Biochemist: Which surface of the target, a DUF4279 domain-containing protein from Burkholderiaceae, does this 85-residue minibinder cover?

The target is: MMNFMPGCIFCGSGADFDVDGFLASSPWSGIADIFRRGPTGNAYRPIRESSSLQIAVSPIDEHLLEPQTDATLSFLRSYEAEVRRLVRFPGVDAVEFRMGLFWLPDTAIYPISLTPSFLKAVGDVGATVDIYVYASDGVN

The starting binder is: MEIKVYDEEPEDTKNLEGREDVEFVRVYYGEDLGVIVRVYREKKTGKLIAKVFVDDILVSVQEIEEEDLDEVEEFIKELAKRLGR

The two are predicted to dock like this:
């Protein structure tokens, strides 16, 4: 059975973001997932309001904080200039690292600790960190 | 709820120059549920990769087996239930 497995995802998006124009000269052109503004051909979202590119940053099945922040730092070491280009690219409204974590049902407190070096690295390139904490009730 | 399955990559998400890492296999649309599962075959390994999107946000990347394709629709229904949809 397939399981819901959150991880760290890098995303750039914007209402007027020319995602194809950005990717035309990008090392990400062959690996990014794309969503384009406009008609989608499906009933759930007949008109998409913004374009985006999305890249999986953490390894498959990663749900722990430290491996996700480590993967983010590794991604930034490899692509800092490209991330900065995306942040400054016309029409881009948001550039973010989305981290997924599980909240276990028998845990009263789930501490989230981000190191100064991590906060500096992400902040220096102009990206945000979004943390998505998924409830786990063990019933699944 | 209705899940639609397409073996052809949709134009609104298709890379113009194709993918270096994967080949498209199939997409499952959980219409009215806001859940999409896109299945790719990794070029280097031949393994199946499922990417799960909720509200167009990539929330999961999973290596799956061929047999798991029969479970994708049930997975979408279960995920939508957990999302209150």
């Amino acid at each position: 059975m397939m399981n819901f497995m959150p991880g760290c995802i890098f995303c750039g998006s914007g209402a007027d973001f020319d995602v194809d124009g950005f990717l035309a000269s990008s090392p990400w052109s062959g690996i990014a997932d794309i969503f384009r503004r406009g008609p989608t051909g499906n009933a759930y979202r007949p008109i998409r309001e913004s374009s985006s590119l999305q890249i999986a940053v953490s390894p498959i099945d990663e749900h722990l904080l430290e491996p996700q922040t480590d993967a983010t730092l590794s991604f930034l070491r490899s692509y800092e200039a490209e991330v900065r280009r995306l942040v400054r690219f016309p029409g881009v409204d948001a550039v973010e690292f989305r981290m997924g974590l599980f909240w276990l049902p028998d845990t009263a407190i789930y501490p989230i600790s981000l190191t100064p070096s991590f906060l500096k690295a992400v902040g220096d390139v102009g990206a945000t960190v979004d943390i998505y904490v998924y409830a786990s009730d063990g019933v699944n | 709820m209705e899940i639609k399955v397409y073996d052809e990559e949709p134009e609104d998400t298709k890379n113009l120059e194709g993918r270096e890492d994967v080949e498209f296999v199939r997409v499952y649309y959980g219409e009215d549920l806001g859940v999409i599962v896109r299945v790719y075959r990794e070029k280097k390994t031949g393994k199946l990769i499922a990417k799960v999107f909720v509200d167009d946000i990539l929330v999961s990347v999973q290596e799956i087996e061929e047999e798991d394709l029969d479970e994708v629709e049930e997975f979408i229904k279960e995920l939508a239930k957990r999302l209150g949809r």

Structural biologist: It covers the N-terminal tail, several strands and the neighbouring loops. All structures and binding effects here are predicted, not measured. Each step is compared with the parent, the best design so far.

Biochemist: Binder F53 rests on target D33 and F35. Would F to Y at position 53 strengthen the grip?

Structural biologist: No, predicted binding stays roughly where it was. Tyrosine keeps both contacts and hydrogen-bonds to D33, perhaps merely replacing water. The parent stays.

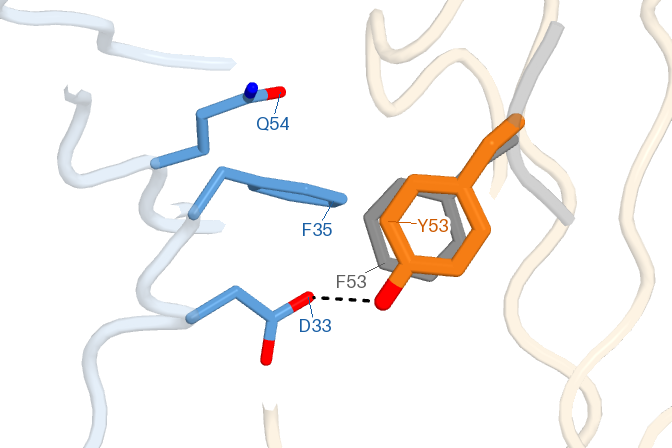
F to Y at position 53, with the old side chain gray, the new one orange, and target D33, F35 and Q54 blue. Here and below, any dashes link polar atoms that lie close in one sampled model; the description keeps to bonds found in a majority of the models.

Biochemist: Binder N15 hydrogen-bonds to the target backbone at S29 and A32 and touches I34. Is binding impaired by N to T at position 15?

Structural biologist: No, it's preserved in the prediction. Threonine loses those bonds, so they seem dispensable.

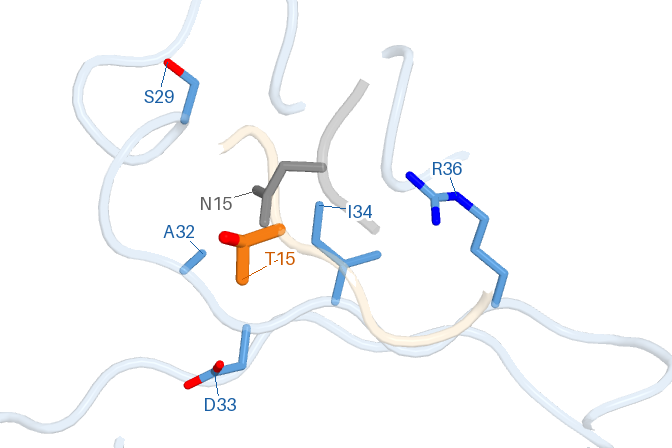
N to T at position 15, near target S29, A32 and I34.

Biochemist: Binder V59 touches target F4. Judge V to Y at position 59: does binding drop?

Structural biologist: No, computed binding holds steady. Tyrosine also reaches target M5, P6, G7 and Y134, without evident benefit.

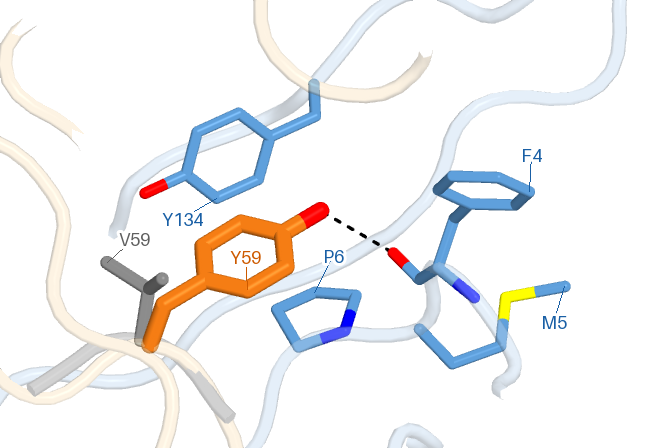
V to Y at position 59, near target F4, M5, P6 and Y134.

Biochemist: Next to V59, binder L58 touches target I9 and bonds through its backbone to Q54. Would L to F at position 58 with V to I at position 59 bind less well?

Structural biologist: No, about as well, as modelled. The old contacts persist and phenylalanine adds target A56, so extra bulk seems simply tolerated.

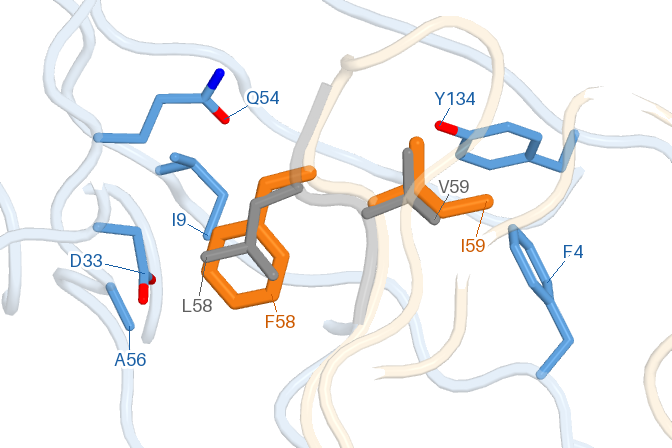
L to F at position 58 and V to I at position 59, near target F4, I9 and A56.

Biochemist: Binder L16, in a loop, meets target D20, and the binder helix sets L79 against target F4. Would L to P at position 16 with L to W at position 79 tighten the grip?

Structural biologist: Yes, predicted binding strengthens, and both swaps enter the parent. Proline only grazes the target, while tryptophan stays on F4. Its broad ring may cover F4 better, though this step cannot separate the swaps.

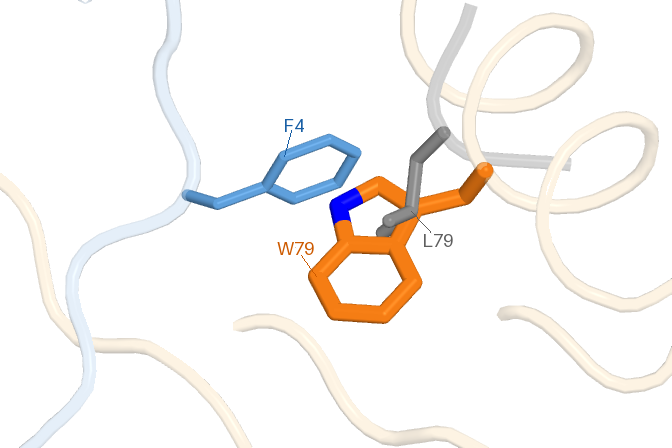
L to W at position 79, near target F4.

Biochemist: Binder D56 forms salt bridges with target R45 and R48, and binder F53 covers target D33 and F35. Is binding impaired by F to N at position 53 with D to K at position 56?

Structural biologist: Yes, predicted binding is weaker. Asparagine makes no steady contact, and lysine puts positive charge beside R45. Lost packing and repulsion could both contribute.

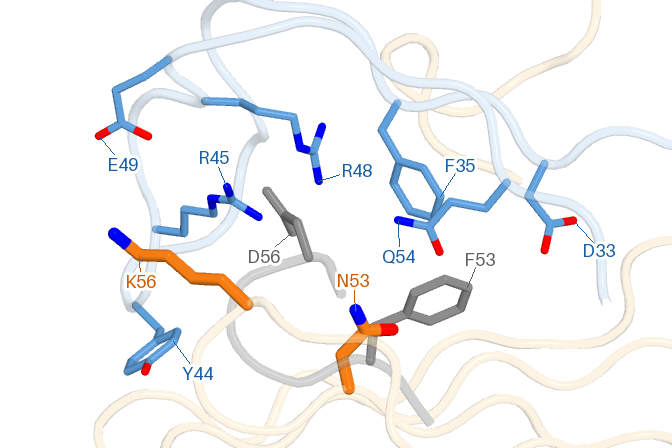
D to K at position 56 and F to N at position 53, near target D33, F35, R45 and R48.

Biochemist: Binder E31 bonds to the target backbone at A43 and Y44, and binder K51 pairs with target D33. Take E to R at position 31 with K to A at position 51: does binding drop?

Structural biologist: Yes, computed binding drops. Arginine rests on Y44 without those bonds, and alanine gives up the salt bridge. Either loss might be responsible.

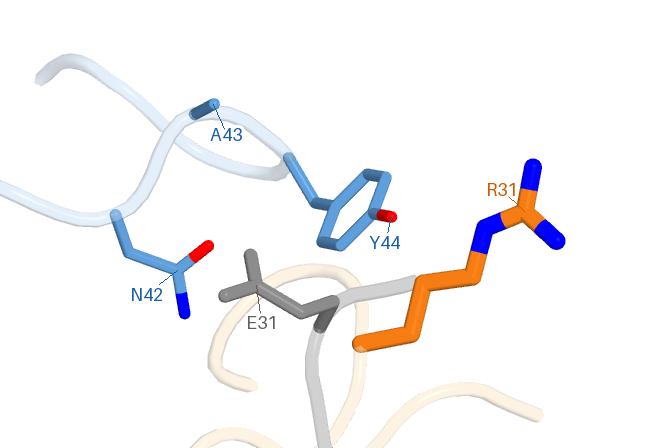
E to R at position 31, near target N42, A43 and Y44.

Biochemist: Binder P16 skims target D20, I34 and R36. Would the reversal, P to L at position 16, bind less well than the parent?

Structural biologist: No, it's expected to bind about as well, with leucine back on D20. That points to binder W79 as the source of the earlier gain. The parent keeps proline.

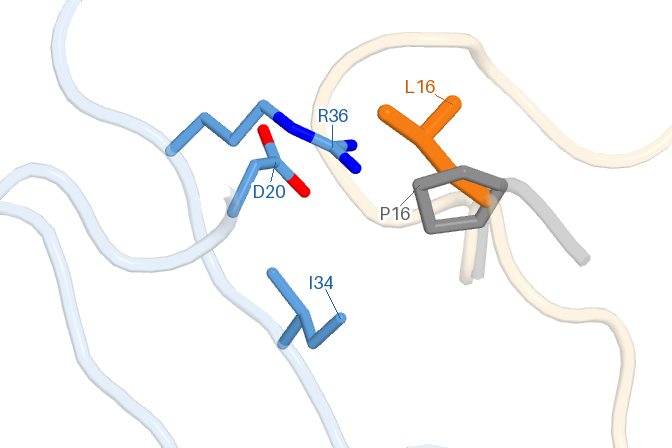
P to L at position 16, near target D20, I34 and R36.

Biochemist: Binder I57 lies against target R98. Would I to S at position 57 strengthen the hold?

Structural biologist: No, modelled binding hardly moves. Serine only brushes target Q54 and R98, suggesting that isoleucine's packing contributes little.

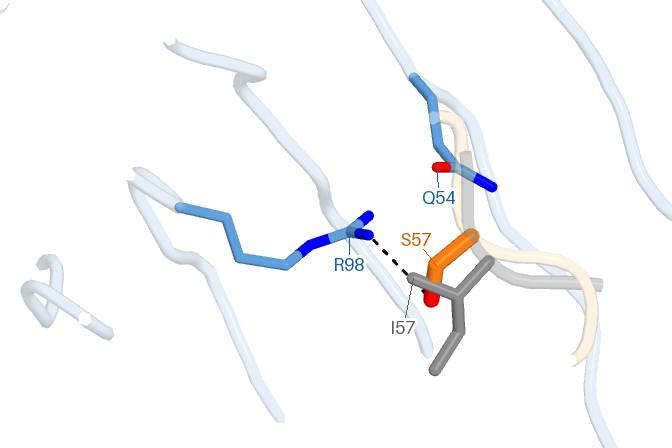
I to S at position 57, near target Q54 and R98.

Biochemist: Binder S60 now just grazes the target's tail, while binder W79 covers target F4. Is binding impaired by S to Y at position 60 with W to K at position 79?

Structural biologist: Yes, predicted binding suffers. Tyrosine reaches target F4, P6 and F102, and lysine still touches F4. Lysine probably replaces an aromatic face poorly, though tyrosine may share the blame.

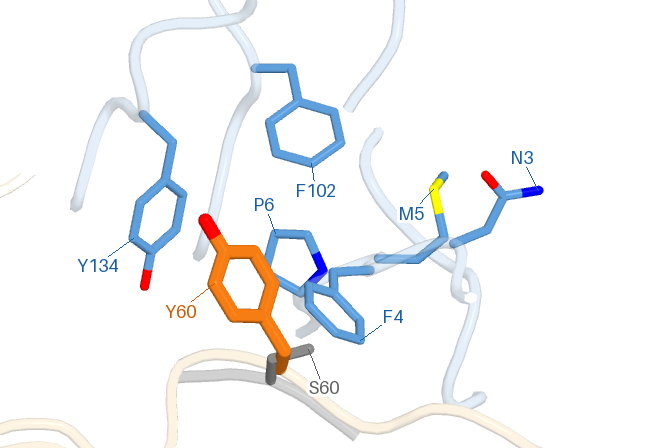
S to Y at position 60, near target F4, P6 and F102.

Biochemist: Binder D21 touches target I31, and binder F75 touches target M2. Judge D to S at position 21 with F to E at position 75: does binding fall?

Structural biologist: Yes, it's computed to fall. Serine loses contact, and binder R19 lets go of target G30 and I31. Glutamate bonds to M2's backbone, but its charge may suit that greasy tail poorly. Either site could matter.

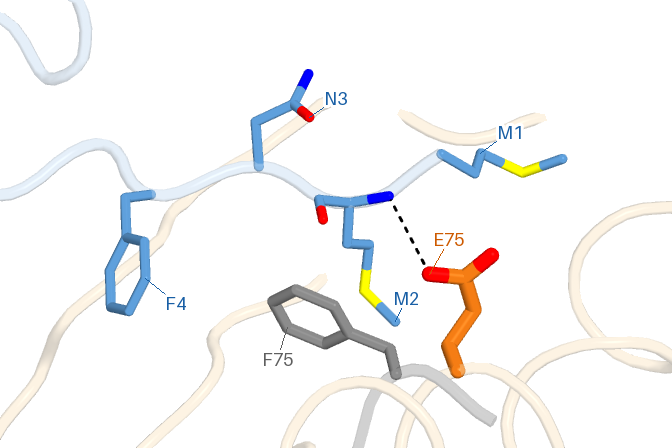
F to E at position 75, near target M1, M2, N3 and F4.

Biochemist: Binder K51 both lies against target D33 and pairs with its charge. Would K to R at position 51 bind less well?

Structural biologist: Yes, less well in the prediction. Arginine keeps the salt bridge but loses the packing, so shape apparently matters alongside charge.

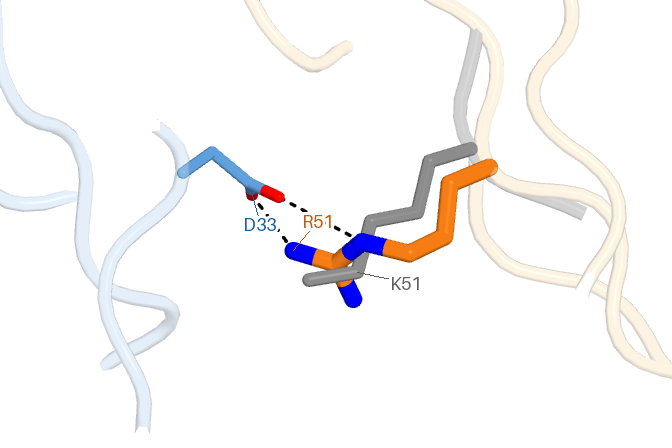
K to R at position 51, near target D33.

Biochemist: Binder R38 brushes target I34 and F35, and binder D55 hydrogen-bonds to target Y44. Would R to E at position 38 with D to N at position 55 strengthen the grip?

Structural biologist: No, the modelled grip weakens. Glutamate pairs with target R45, but asparagine disengages and the binder shifts, losing backbone bonds to target R36. The shift may outweigh the new salt bridge.

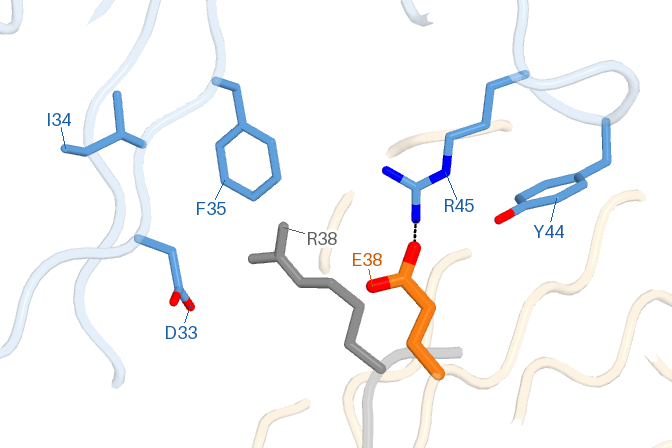
R to E at position 38, near target I34, F35 and R45.

Biochemist: Binder R19 pairs with target D33 and bonds to the target backbone at G30 and I31. Is binding impaired by R to P at position 19?

Structural biologist: Yes, impaired, as computed. Proline scarcely reaches G30, and binder E20 loses its hold there too. Having neither charge nor a hydrogen-bond donor, proline presumably cannot anchor this loop.

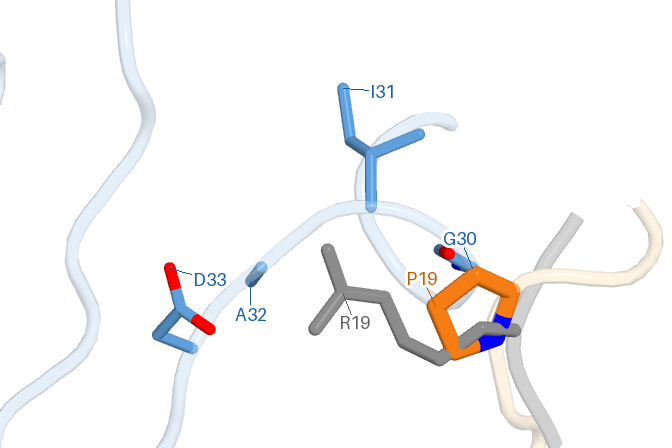
R to P at position 19, near target G30, I31 and D33.

Biochemist: Binder D12 meets target R36 and T40 and pairs with R48, while binder D21 touches target I31. With D to V at position 12 and D to Y at position 21, does binding drop?

Structural biologist: Yes, predicted binding drops. Valine retains backbone bonding to R36 but loses the salt bridge, and tyrosine only grazes target G30. Binder R19 again releases G30 and I31, hinting that D21 helps position it.

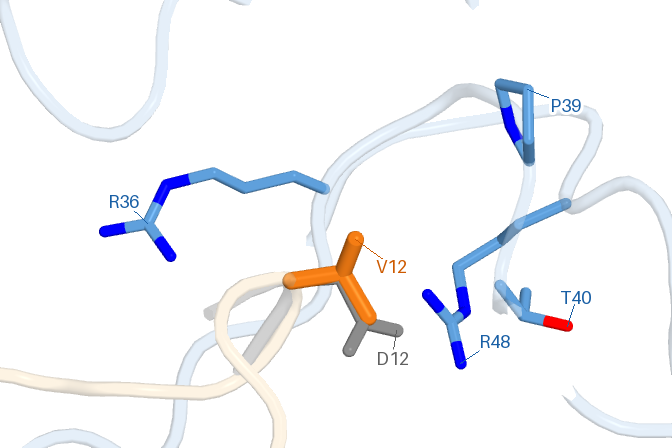
D to V at position 12, near target R36, T40 and R48.

Biochemist: Binder L58 sits on target I9, and binder F75 on target M2. Would L to F at position 58 with F to L at position 75 bind less well than the parent?

Structural biologist: Yes, it's expected to bind less well. Both contacts persist and position 58 adds target A56, so the contacts don't explain the loss. Since phenylalanine at 58 is tolerated in an earlier pairing, the missing ring at 75 is the likelier cause.

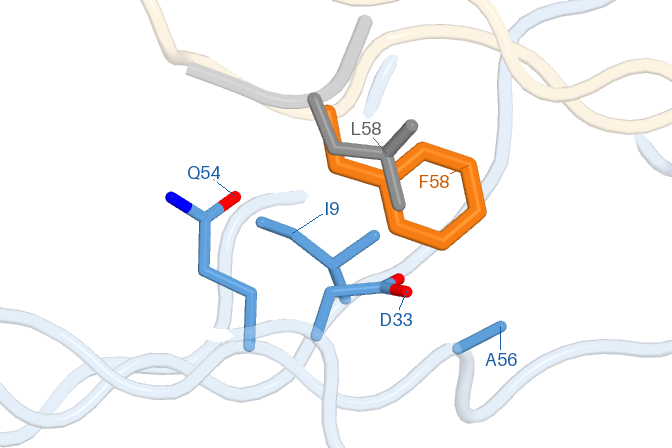
L to F at position 58, near target I9, Q54 and A56.

Biochemist: Binder D12 pairs with target R48, and binder Y29 touches target N42. Would D to N at position 12 with Y to T at position 29 strengthen the grip?

Structural biologist: No, predicted binding stays about level. Threonine leaves N42, and asparagine keeps only a backbone bond to target R36. This salt bridge to R48 looks expendable, casting suspicion on position 21 in the step that changes both 12 and 21.

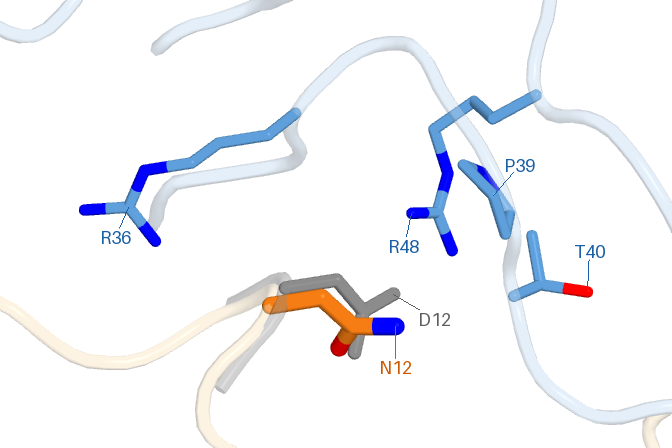
D to N at position 12, near target R36, T40 and R48.

Biochemist: Binder I57 still rests against target R98. Is binding impaired by I to R at position 57?

Structural biologist: Not at all; computed binding is enhanced, and the swap joins the parent. Arginine forms a salt bridge with target E96 and hydrogen-bonds to Y132 while staying against R98. Those new bonds seem to outweigh having two positive charges close together.

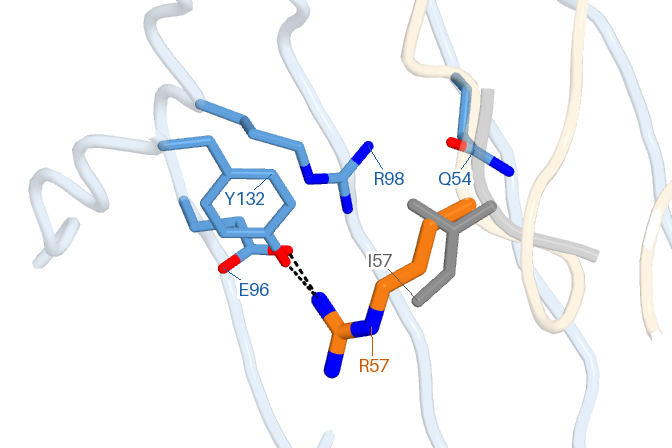
I to R at position 57, near target E96, R98 and Y132.

Biochemist: Binder F24 has no lasting contact with the target, and binder I36 just skims target F35. Judge F to L at position 24 with I to M at position 36: does binding drop?

Structural biologist: No, modelled binding climbs, and both swaps are kept. Leucine stays clear of the target, while methionine settles onto F35. Its longer, flexible chain may close a gap, though neither swap is tested alone.

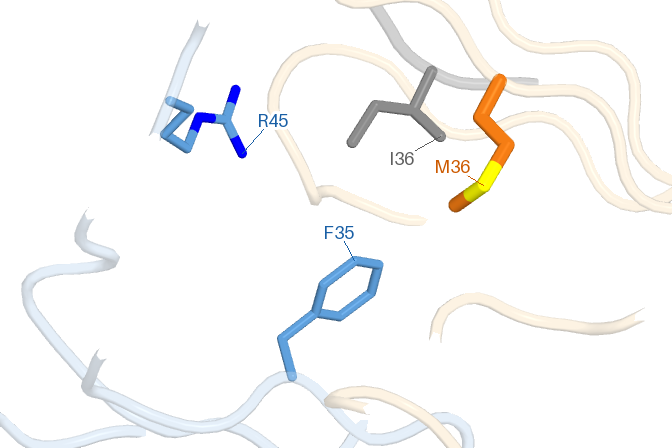
I to M at position 36, near target F35 and R45.

Biochemist: Which design comes out best overall?

Structural biologist: That latest parent, carrying P16, L24, M36, R57 and W79. It's predicted to bind far better than the start, with a confidently modelled interface.

Its sequence is: MEIKVYDEEPEDTKNPEGREDVELVRVYYGEDLGVMVRVYREKKTGKLIAKVFVDDRLVSVQEIEEEDLDEVEEFIKEWAKRLGR

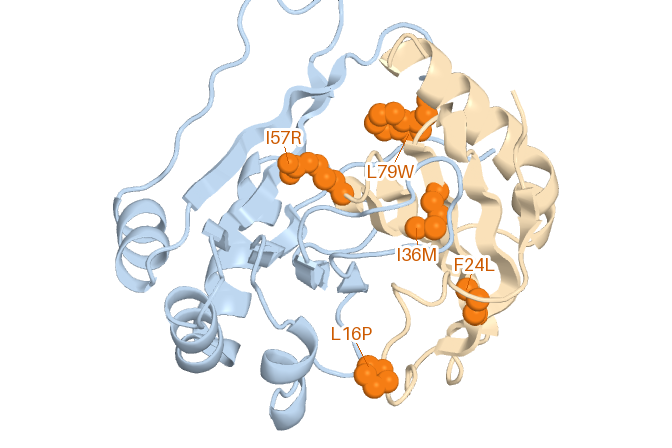
The final complex, with the target pale blue, the binder pale orange, and side chains that differ from the start as orange spheres.

Biochemist: So what does this target want from a binder?

Structural biologist: The predictions favor aromatic side chains at binder positions 75 and 79 over the target's M2 and F4, with hydrophobic residues at 58 and 59 alongside. Target F35 appears to suit nonpolar cover from binder F53 and M36. Around these patches they favor matched charges: binder R19 and K51 for target D33, binder D56 for target R45 and R48, and binder R57 for target E96. Binder D21 seems worth keeping to support R19.

They argue against proline at binder position 19 and even the conservative arginine at 51. Less certainly, because those swaps come in pairs, they discourage positive charge at 56, losing the rings at 53, 75 or 79, and combining glutamate at 38 with asparagine at 55.